Side-chain requirements for a nanobody against acetylornithine aminotransferase

The nanobody covered a surface of acetylornithine aminotransferase, from the Pseudomonas syringae group, that consisted mainly of β-strands. There, arginines and a lysine lay among hydrophobic side chains, glycines and a few acidic and polar residues. All structures and binding effects described here were predicted by computation, and none was measured in a laboratory.

Target sequence: MACRVGCTVIDIIEQQALVENAALQGRQLLAGLRNALGAHPNVLDVRGQGLMIGIELRQAIPELTRIAAEDHGLLINVTRGKIIRLLPPLVLDAAEVAQIVQGLAATLDSACDRSFVRSA

Starting nanobody: QVQLQESGGGLVQAGGSLRLSCAASGSISSIIEAGWYRQAPGKEREFVAAIDDLGFTDYADSVKGRFTISRDNAKNTVYLQMNSLKPEDTAVYYCAVALDFFSAFSYWGQGTQVTVSS

Backbone model:
Amino acid sequence: MACRVGCTVIDIIEQQALVENAALQGRQLLAGLRNALGAHPNVLDVRGQGLMIGIELRQAIPELTRIAAEDHGLLINVTRGKIIRLLPPLVLDAAEVAQIVQGLAATLDSACDRSFVRSA
Amino acid sequence: QVQLQESGGGLVQAGGSLRLSCAASGSISSIIEAGWYRQAPGKEREFVAAIDDLGFTDYADSVKGRFTISRDNAKNTVYLQMNSLKPEDTAVYYCAVALDFFSAFSYWGQGTQVTVSS
Repeated sequence: MACRVGCTVIDIIEQQALVENAALQGRQLLAGLRNALGAHPNVLDVRGQGLMIGIELRQAIPELTRIAAEDHGLLINVTRGKIIRLLPPLVLDAAEVAQIVQGLAATLDSACDRSFVRSA
Repeated sequence: QVQLQESGGGLVQAGGSLRLSCAASGSISSIIEAGWYRQAPGKEREFVAAIDDLGFTDYADSVKGRFTISRDNAKNTVYLQMNSLKPEDTAVYYCAVALDFFSAFSYWGQGTQVTVSS
């Protein structure tokens, strides 16, 4: 009985730490993305709840998932080319948050330049 | 499995309004995205509207400004408010949902008829 009670208390502490880290890193990620993308001409809105982050685009970018993965090492879902959805792991740290923010900003800059400038 | 039941269709005059509902039941943990599609006789099924779990919405150009999609997560229900209806809106309207993040719409309703008379 003592081992099971101790294991249950340890499990609760670990779960709470994961939830607290997800909330902290989610706030950092959302703030970082809003700061980096808020003035971008093709970004309409950035929303988040915990580590669930979405970015709404004005104009669809059909190749965005490929550009993110191949050129910037980011795995994203892009619904109908317009809604970017991020699913970071629960064990995300601050350095990884910065990498995601920087990588996604770079993805949008390169994809928008190709989409608008090279349409011929 | 998930079952989808549309309701609220019918006959309405041009310029009128209808509200469609799509109630989801069964083994549902969460609806990640819900949408409405329509199919007129002799035409391919076309996208109408979608809403996701963060509240982002998307609309076909032909209905933007006239139709509004919404959801009630407590009831697992998705709505389509259709205003300023036109005869070309006449179709069978289908509800669809995705229950995970990287899947296409996997569950579809049986459809509800909307007929707009001139």

Residues were numbered sequentially along each chain, without an antibody numbering scheme, and belong to the binder unless marked as the target's. At the start, CDR2 supplied D52, D53, L54, G55, F56 and D58 to the interface. E33 in CDR1 and F47 in the framework met target R80, while CDR3 contributed F101 and F102. Each variant was made from, and compared with, the best design so far, called the parent sequence.

1. F56M with F105W was inferior by the score, and neither swap was kept. In CDR2, methionine lay against the same target residues as phenylalanine (R47, G54, I55, E56 and I83), while position 105 in CDR3 only grazed target R80 with either ring. F101 gained contact with target N77, and F102 left target L87. A flexible chain may have covered the strands less well than a flat ring, although the two swaps were not separated.

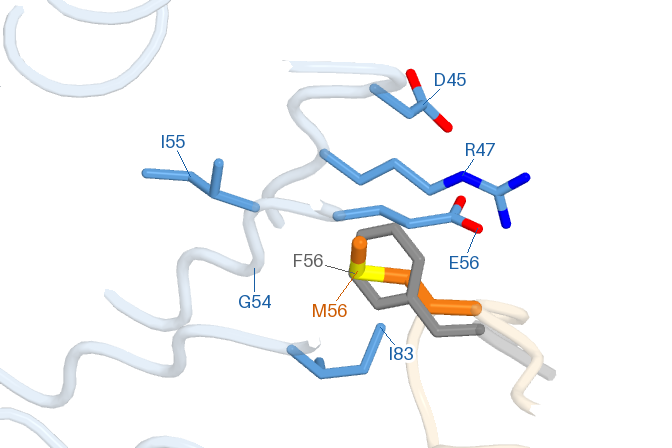
F56M beside target D45, R47, G54, I55, E56 and I83, with the old side chain gray, the new one orange and target residues blue. Here and below, any dashes link polar atoms that lie close in one sampled model; only those that persist from model to model count as bonds in the text.

2. With E33N, predicted affinity decreased, and glutamate was retained. E33 had formed a salt bridge with target R80, whereas the shorter, neutral asparagine made no lasting contact. L54 also lost target M52, and F102 lost target L87. The position appeared to need the charge of glutamate, its reach, or both.

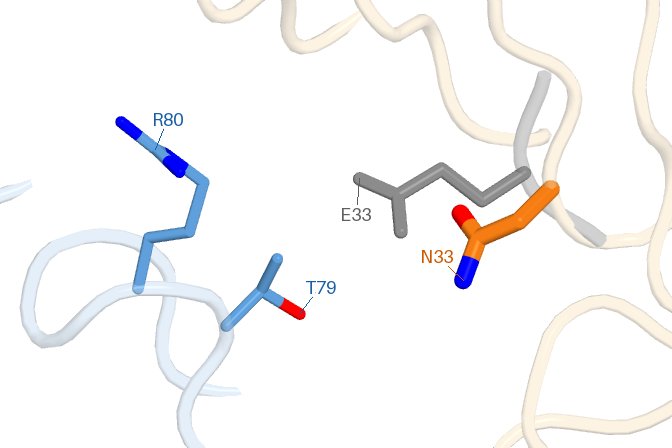
E33N near target T79 and R80.

3. The variant carrying L54Q, F56Y and F105Y was far less likely to bind, by the model, and was discarded. L54 had rested against target M52, I53 and R85, with a backbone hydrogen bond to target R47. The variant could not be placed reliably, so its contacts were unknown. An amide at 54 and a hydroxyl at 56 may have been costly to bury.

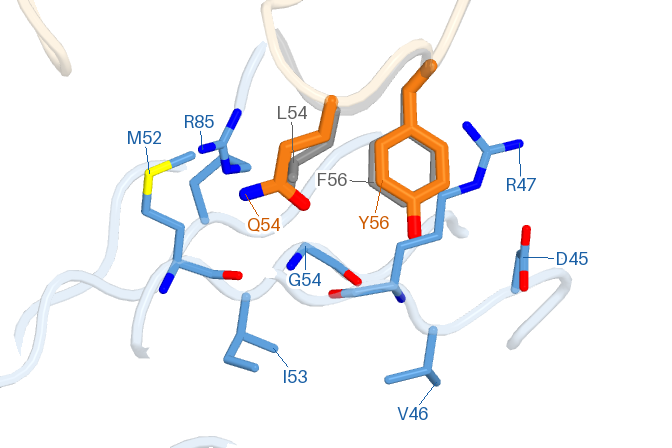
F56Y and L54Q, overlaid on the parent's pose, with target D45, V46, R47, M52, I53, G54 and R85.

4. L54N with F56I was predicted to be highly damaging, leaving the parent sequence unchanged. No dependable binding arrangement emerged. Asparagine would offer little nonpolar surface to target M52 and I53, and branched isoleucine lacks the broad face that F56 had laid over target G54. Either loss could have been responsible.

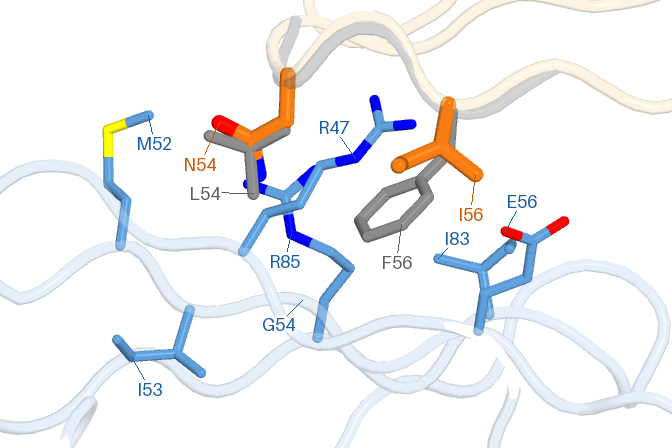
L54N and F56I, superimposed on the parent's pose, among target R47, M52, I53, G54, E56, I83 and R85.

5. F102E increased predicted affinity and entered the parent sequence. The CDR3 phenylalanine had leaned on target N77 and L87, whereas glutamate merely brushed N77. The ring was therefore dispensable, but direct contacts did not explain the gain. One possibility was longer-range attraction between the added negative charge and this arginine-rich surface.

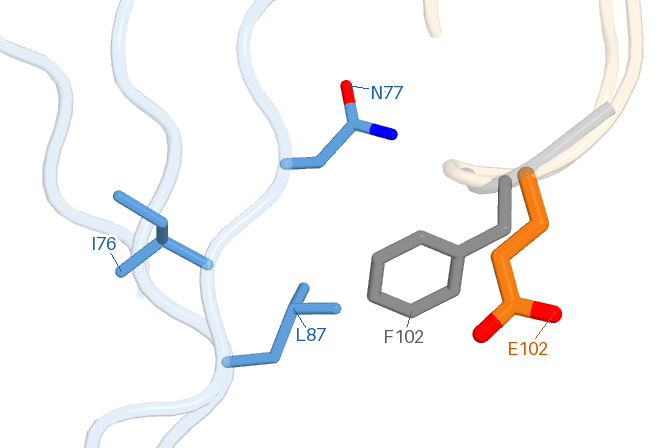
F102E beside target I76, N77 and L87.

6. F56V made the design far inferior by the score and was rejected. In the parent sequence, the ring had spanned target D45, R47, G54, E56 and I83; with valine, the nanobody's position became uncertain. This single swap isolated the importance of position 56. Target G54, having no side chain, probably left room that a phenyl ring could fill and a short, branched residue could not.

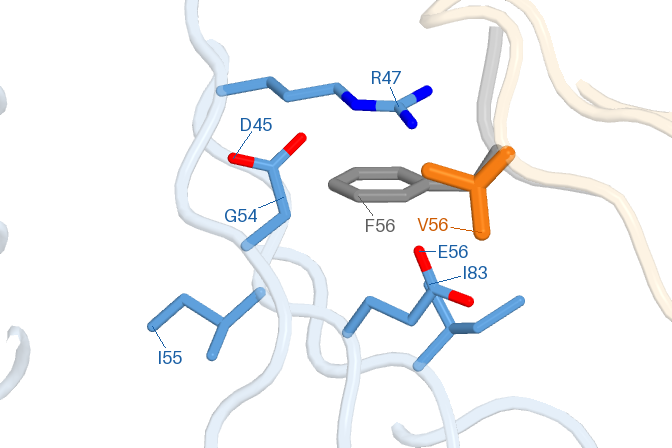
F56V with target D45, R47, G54, I55, E56 and I83.

7. Combining D52G, F56L and D58W sharply decreased predicted affinity, and the variant was dropped. D52 had formed a salt bridge with target R85, and D58 another with target R80. Both charges disappeared along with the aromatic ring at 56. With three simultaneous changes and no trustworthy model of the complex, the damage could not be apportioned.

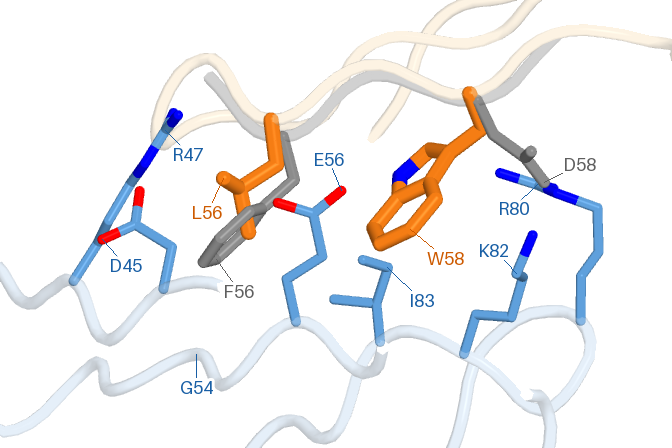
F56L and D58W, laid onto the parent's pose, with target D45, R47, G54, E56, R80, K82 and I83.

8. With I32V, A34T and S103T, the modelled interface improved, and all three swaps were carried forward. Neither the two CDR1 positions nor position 103 in CDR3 made persistent target contact before or after. Elsewhere, D58 regained a salt bridge with target K82 that the starting design had shown, and F101 lost target L87. An indirect adjustment of the loops was plausible, but no individual swap could be credited.

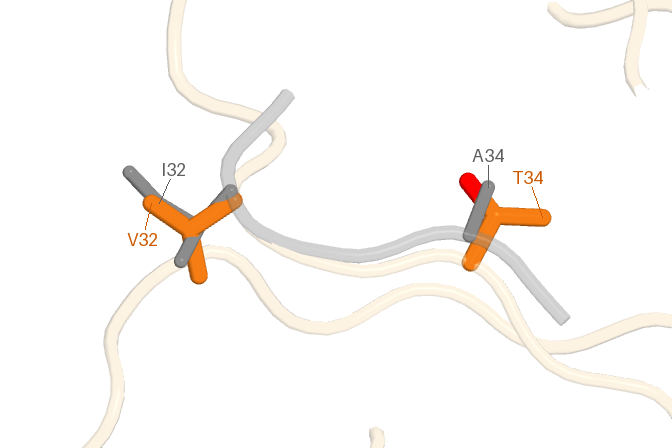
I32V and A34T, with no target residue near enough to be drawn.

9. D53T, G55I and Y59L together caused the modelled interface to deteriorate severely, so the parent sequence stood. D53 had contacted target M52 and paired with target R85, whereas threonine only skimmed target Q49 and M52. Isoleucine at 55 preserved the backbone hydrogen bond to target R47, and position 59 lost a marginal contact with target K82. L54 also withdrew from target R85. Disruption around that arginine was a likely cause, despite its new salt bridge with E33.

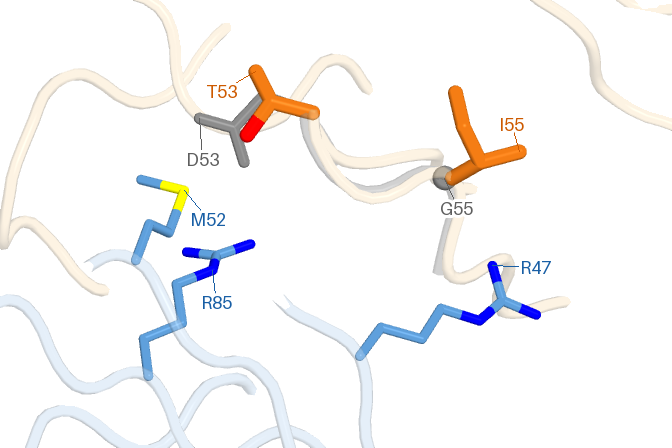
D53T and G55I near target R47, M52 and R85.

10. The pair F56Y and D58R was much less likely to bind, by the model, and was not adopted. Aspartate at 58 had bridged to target R80 and K82, so arginine would be expected to face repulsion there. This remained an inference because the variant had no reliable placement, and the added hydroxyl at 56 may also have contributed.

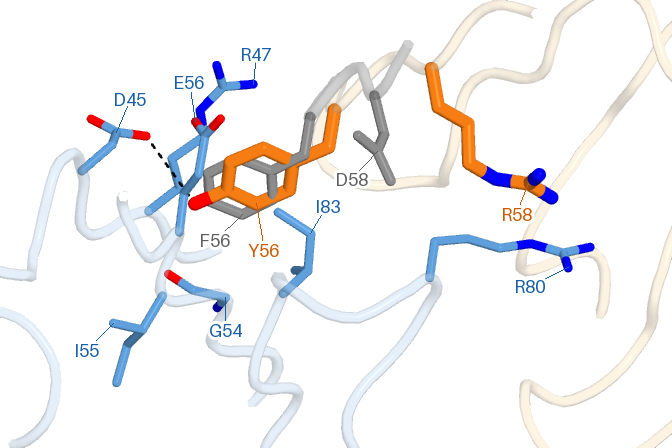
F56Y and D58R among target D45, R47, G54, I55, E56, R80 and I83.

11. T57R with A104G was superior by the score, and the variant became the parent sequence. Position 57 in CDR2 touched target E56 only lightly as either residue, and position 104 in CDR3 held no stable contact. L54 gained packing against target G48, as did D58 against target R80. Arginine might have complemented the acidic target E56, but no salt bridge appeared, and a subtle repositioning of the loops by either swap was also possible.

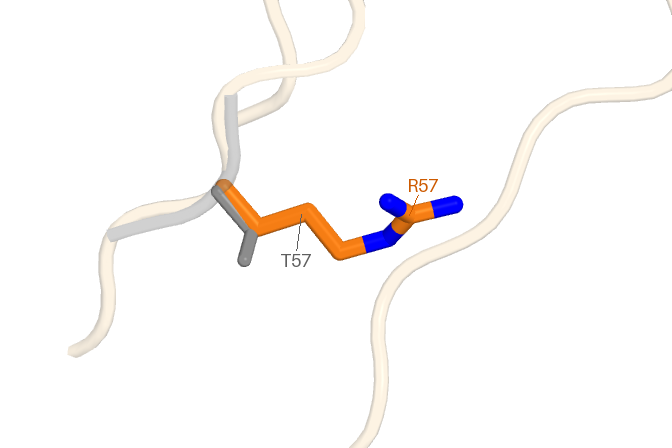
T57R, with no target residue within drawing distance.

12. D58G was predicted to be damaging, and aspartate stayed. Glycine gave up the salt bridges with target R80 and K82 and the packing against R80, while F56 lost target D45. The result suggested that the carboxylate was useful between these basic residues, although greater backbone flexibility could have added to the cost.

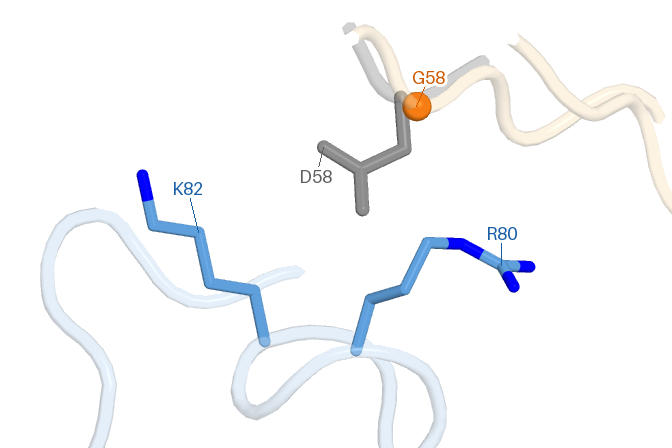
D58G beside target R80 and K82.

13. Predicted affinity fell steeply with D52G, D53E and L54Q, and none was retained. All three original residues had engaged target R85, the aspartates through salt bridges and the leucine through packing. The new complex was too uncertain to interpret. Keeping a negative charge at 53, on a longer side chain, was evidently insufficient when the neighbouring acid and leucine were both replaced.

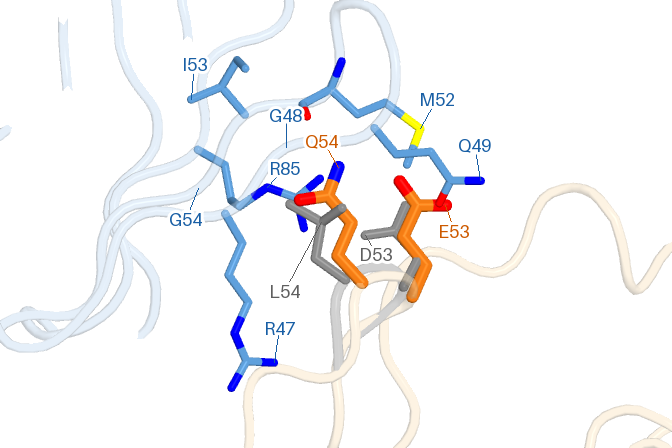
L54Q and D53E, overlaid on the parent's pose, with target R47, G48, Q49, M52, I53, G54 and R85.

14. The variant with L54V, D58S and E102F was greatly inferior by the score and was set aside. It adopted no convincing orientation on the target. Valine would have less reach than leucine toward target G48, M52 and I53, and serine could not replace the salt bridges with target R80 and K82. E102F also reversed an earlier favorable swap, so all three may have contributed.

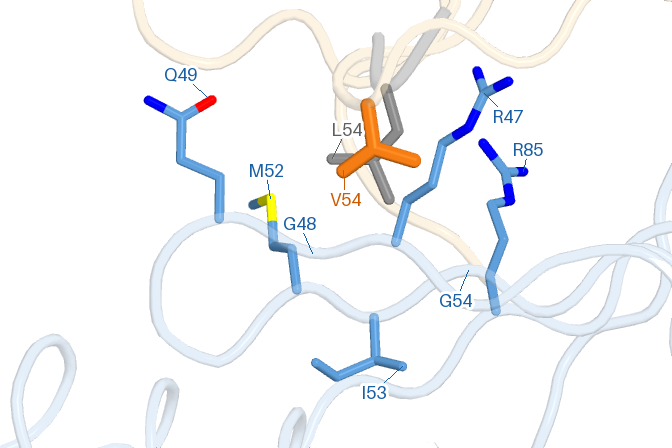
L54V among target R47, G48, Q49, M52, I53, G54 and R85.

15. L54R, F56Y and D58N were together predicted to be severely damaging, and the parent sequence was kept. New contacts could not be assigned with confidence. Arginine at 54 would bring a positive charge to where leucine had lain against target R47 and R85, while asparagine removed the negative charge facing target R80 and K82. Both probably worsened the electrostatic match; the role of tyrosine remained unresolved.

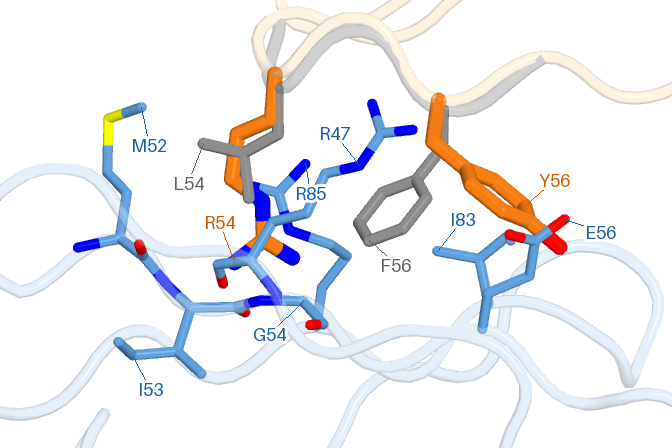
L54R and F56Y, superimposed on the parent's pose, with target R47, M52, I53, G54, E56, I83 and R85.

16. After D53I, F56E and D58L, the model judged binding far less likely, and the variant was discarded without a credible bound structure. Two salt-bridging aspartates had become hydrophobic, and the ring beside target D45, E56 and I83 had become acidic. Glutamate there could have been repelled by the two target acids, suggesting that the location of a negative charge mattered even on a largely basic surface.

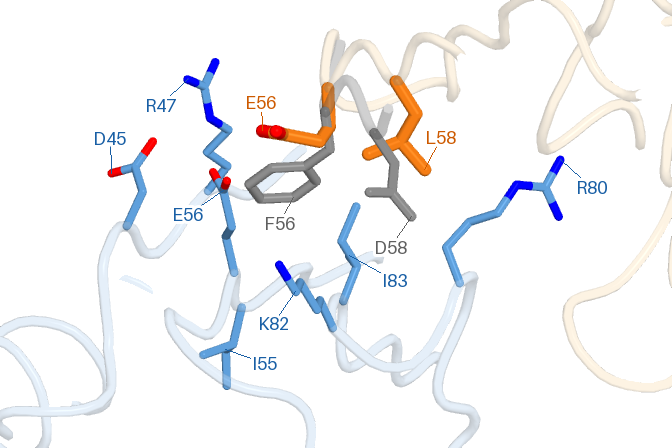
F56E and D58L near target D45, R47, I55, E56, R80, K82 and I83.

17. The modelled interface deteriorated markedly with D58Y and F101Q, and neither swap was adopted. Tyrosine spread across target T79, R80, K82 and I83 but forfeited the aspartate's salt bridges. Glutamine at 101 stayed against target R85 and exchanged packing on target N77 for a backbone hydrogen bond. F56 lost target D45, and framework K64 no longer lay near the like charge of target K82. Broader contact and relief of that repulsion apparently did not compensate for the losses.

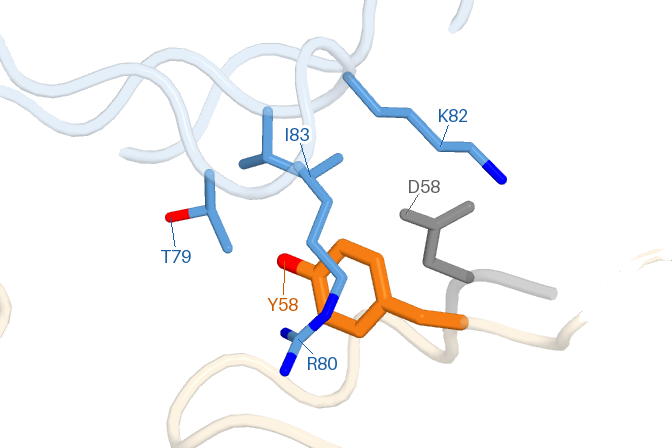
D58Y against target T79, R80, K82 and I83.

18. D52S, L54P and D58E produced a large decrease in predicted affinity and were rejected. Serine reduced the salt bridge with target R85 to a hydrogen bond, and D53 likewise traded its bridge for a backbone hydrogen bond. Proline kept only the packing on target R47 and G48, while glutamate paired with target R80 but not K82. Positions 54 and 55 both lost their backbone hydrogen bonds to target R47, and F56 lost target D45. Proline's constrained backbone may have distorted CDR2, although its effect was not isolated.

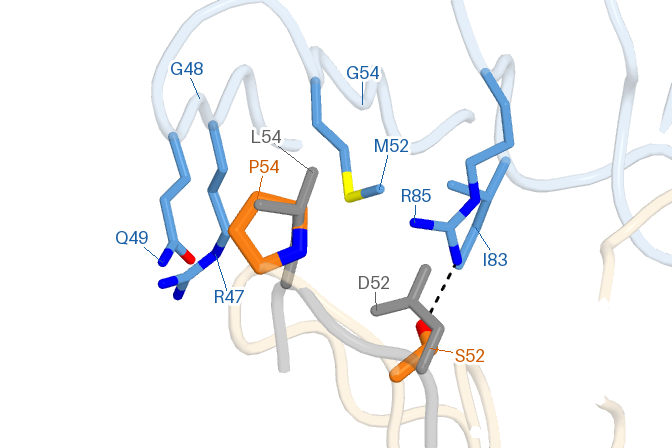
L54P and D52S with target R47, G48, Q49, M52, G54, I83 and R85.

The best design overall was variant 11, which carried I32V, A34T, T57R, F102E, S103T and A104G. It was far superior to the starting nanobody by the score, and its interface was predicted with confidence.

Final sequence: QVQLQESGGGLVQAGGSLRLSCAASGSISSIVETGWYRQAPGKEREFVAAIDDLGFRDYADSVKGRFTISRDNAKNTVYLQMNSLKPEDTAVYYCAVALDFETGFSYWGQGTQVTVSS

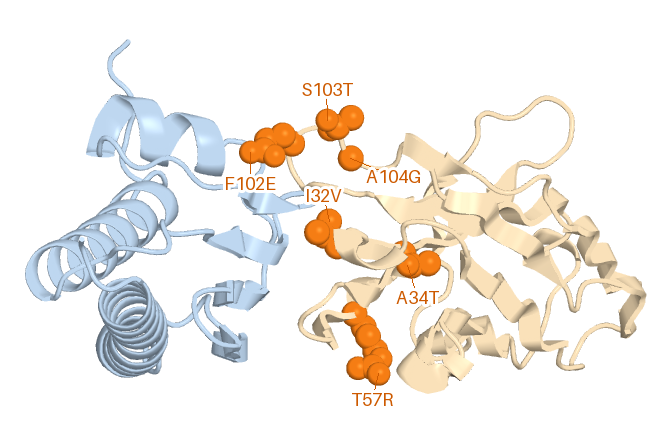
The whole final complex, with the target pale blue, the binder pale orange and side chains that differ from the start as orange spheres.

Taken together, the predictions favored a hydrophobic centre in CDR2 flanked by acids. Phenylalanine at 56 covered the strands around target G54 and I83, leucine at 54 met target M52 and I53, and positions 54 and 55 made backbone hydrogen bonds to target R47. Around them, D52 and D53 paired with target R85, E33 with target R80, and D58 with target R80 and K82, supported by packing from F47 and F101. Single swaps supported E33, F56 and D58 directly, whereas the case for positions 52 to 54 rested on contacts and combined swaps.

The predictions disfavored variants that replaced the ring at 56, made position 54 shorter or polar, or removed the acids facing the target's basic residues. Predicted gains came at the margins, from glutamate at 102 and from grouped swaps at positions with little or no target contact, with the central side chains left intact.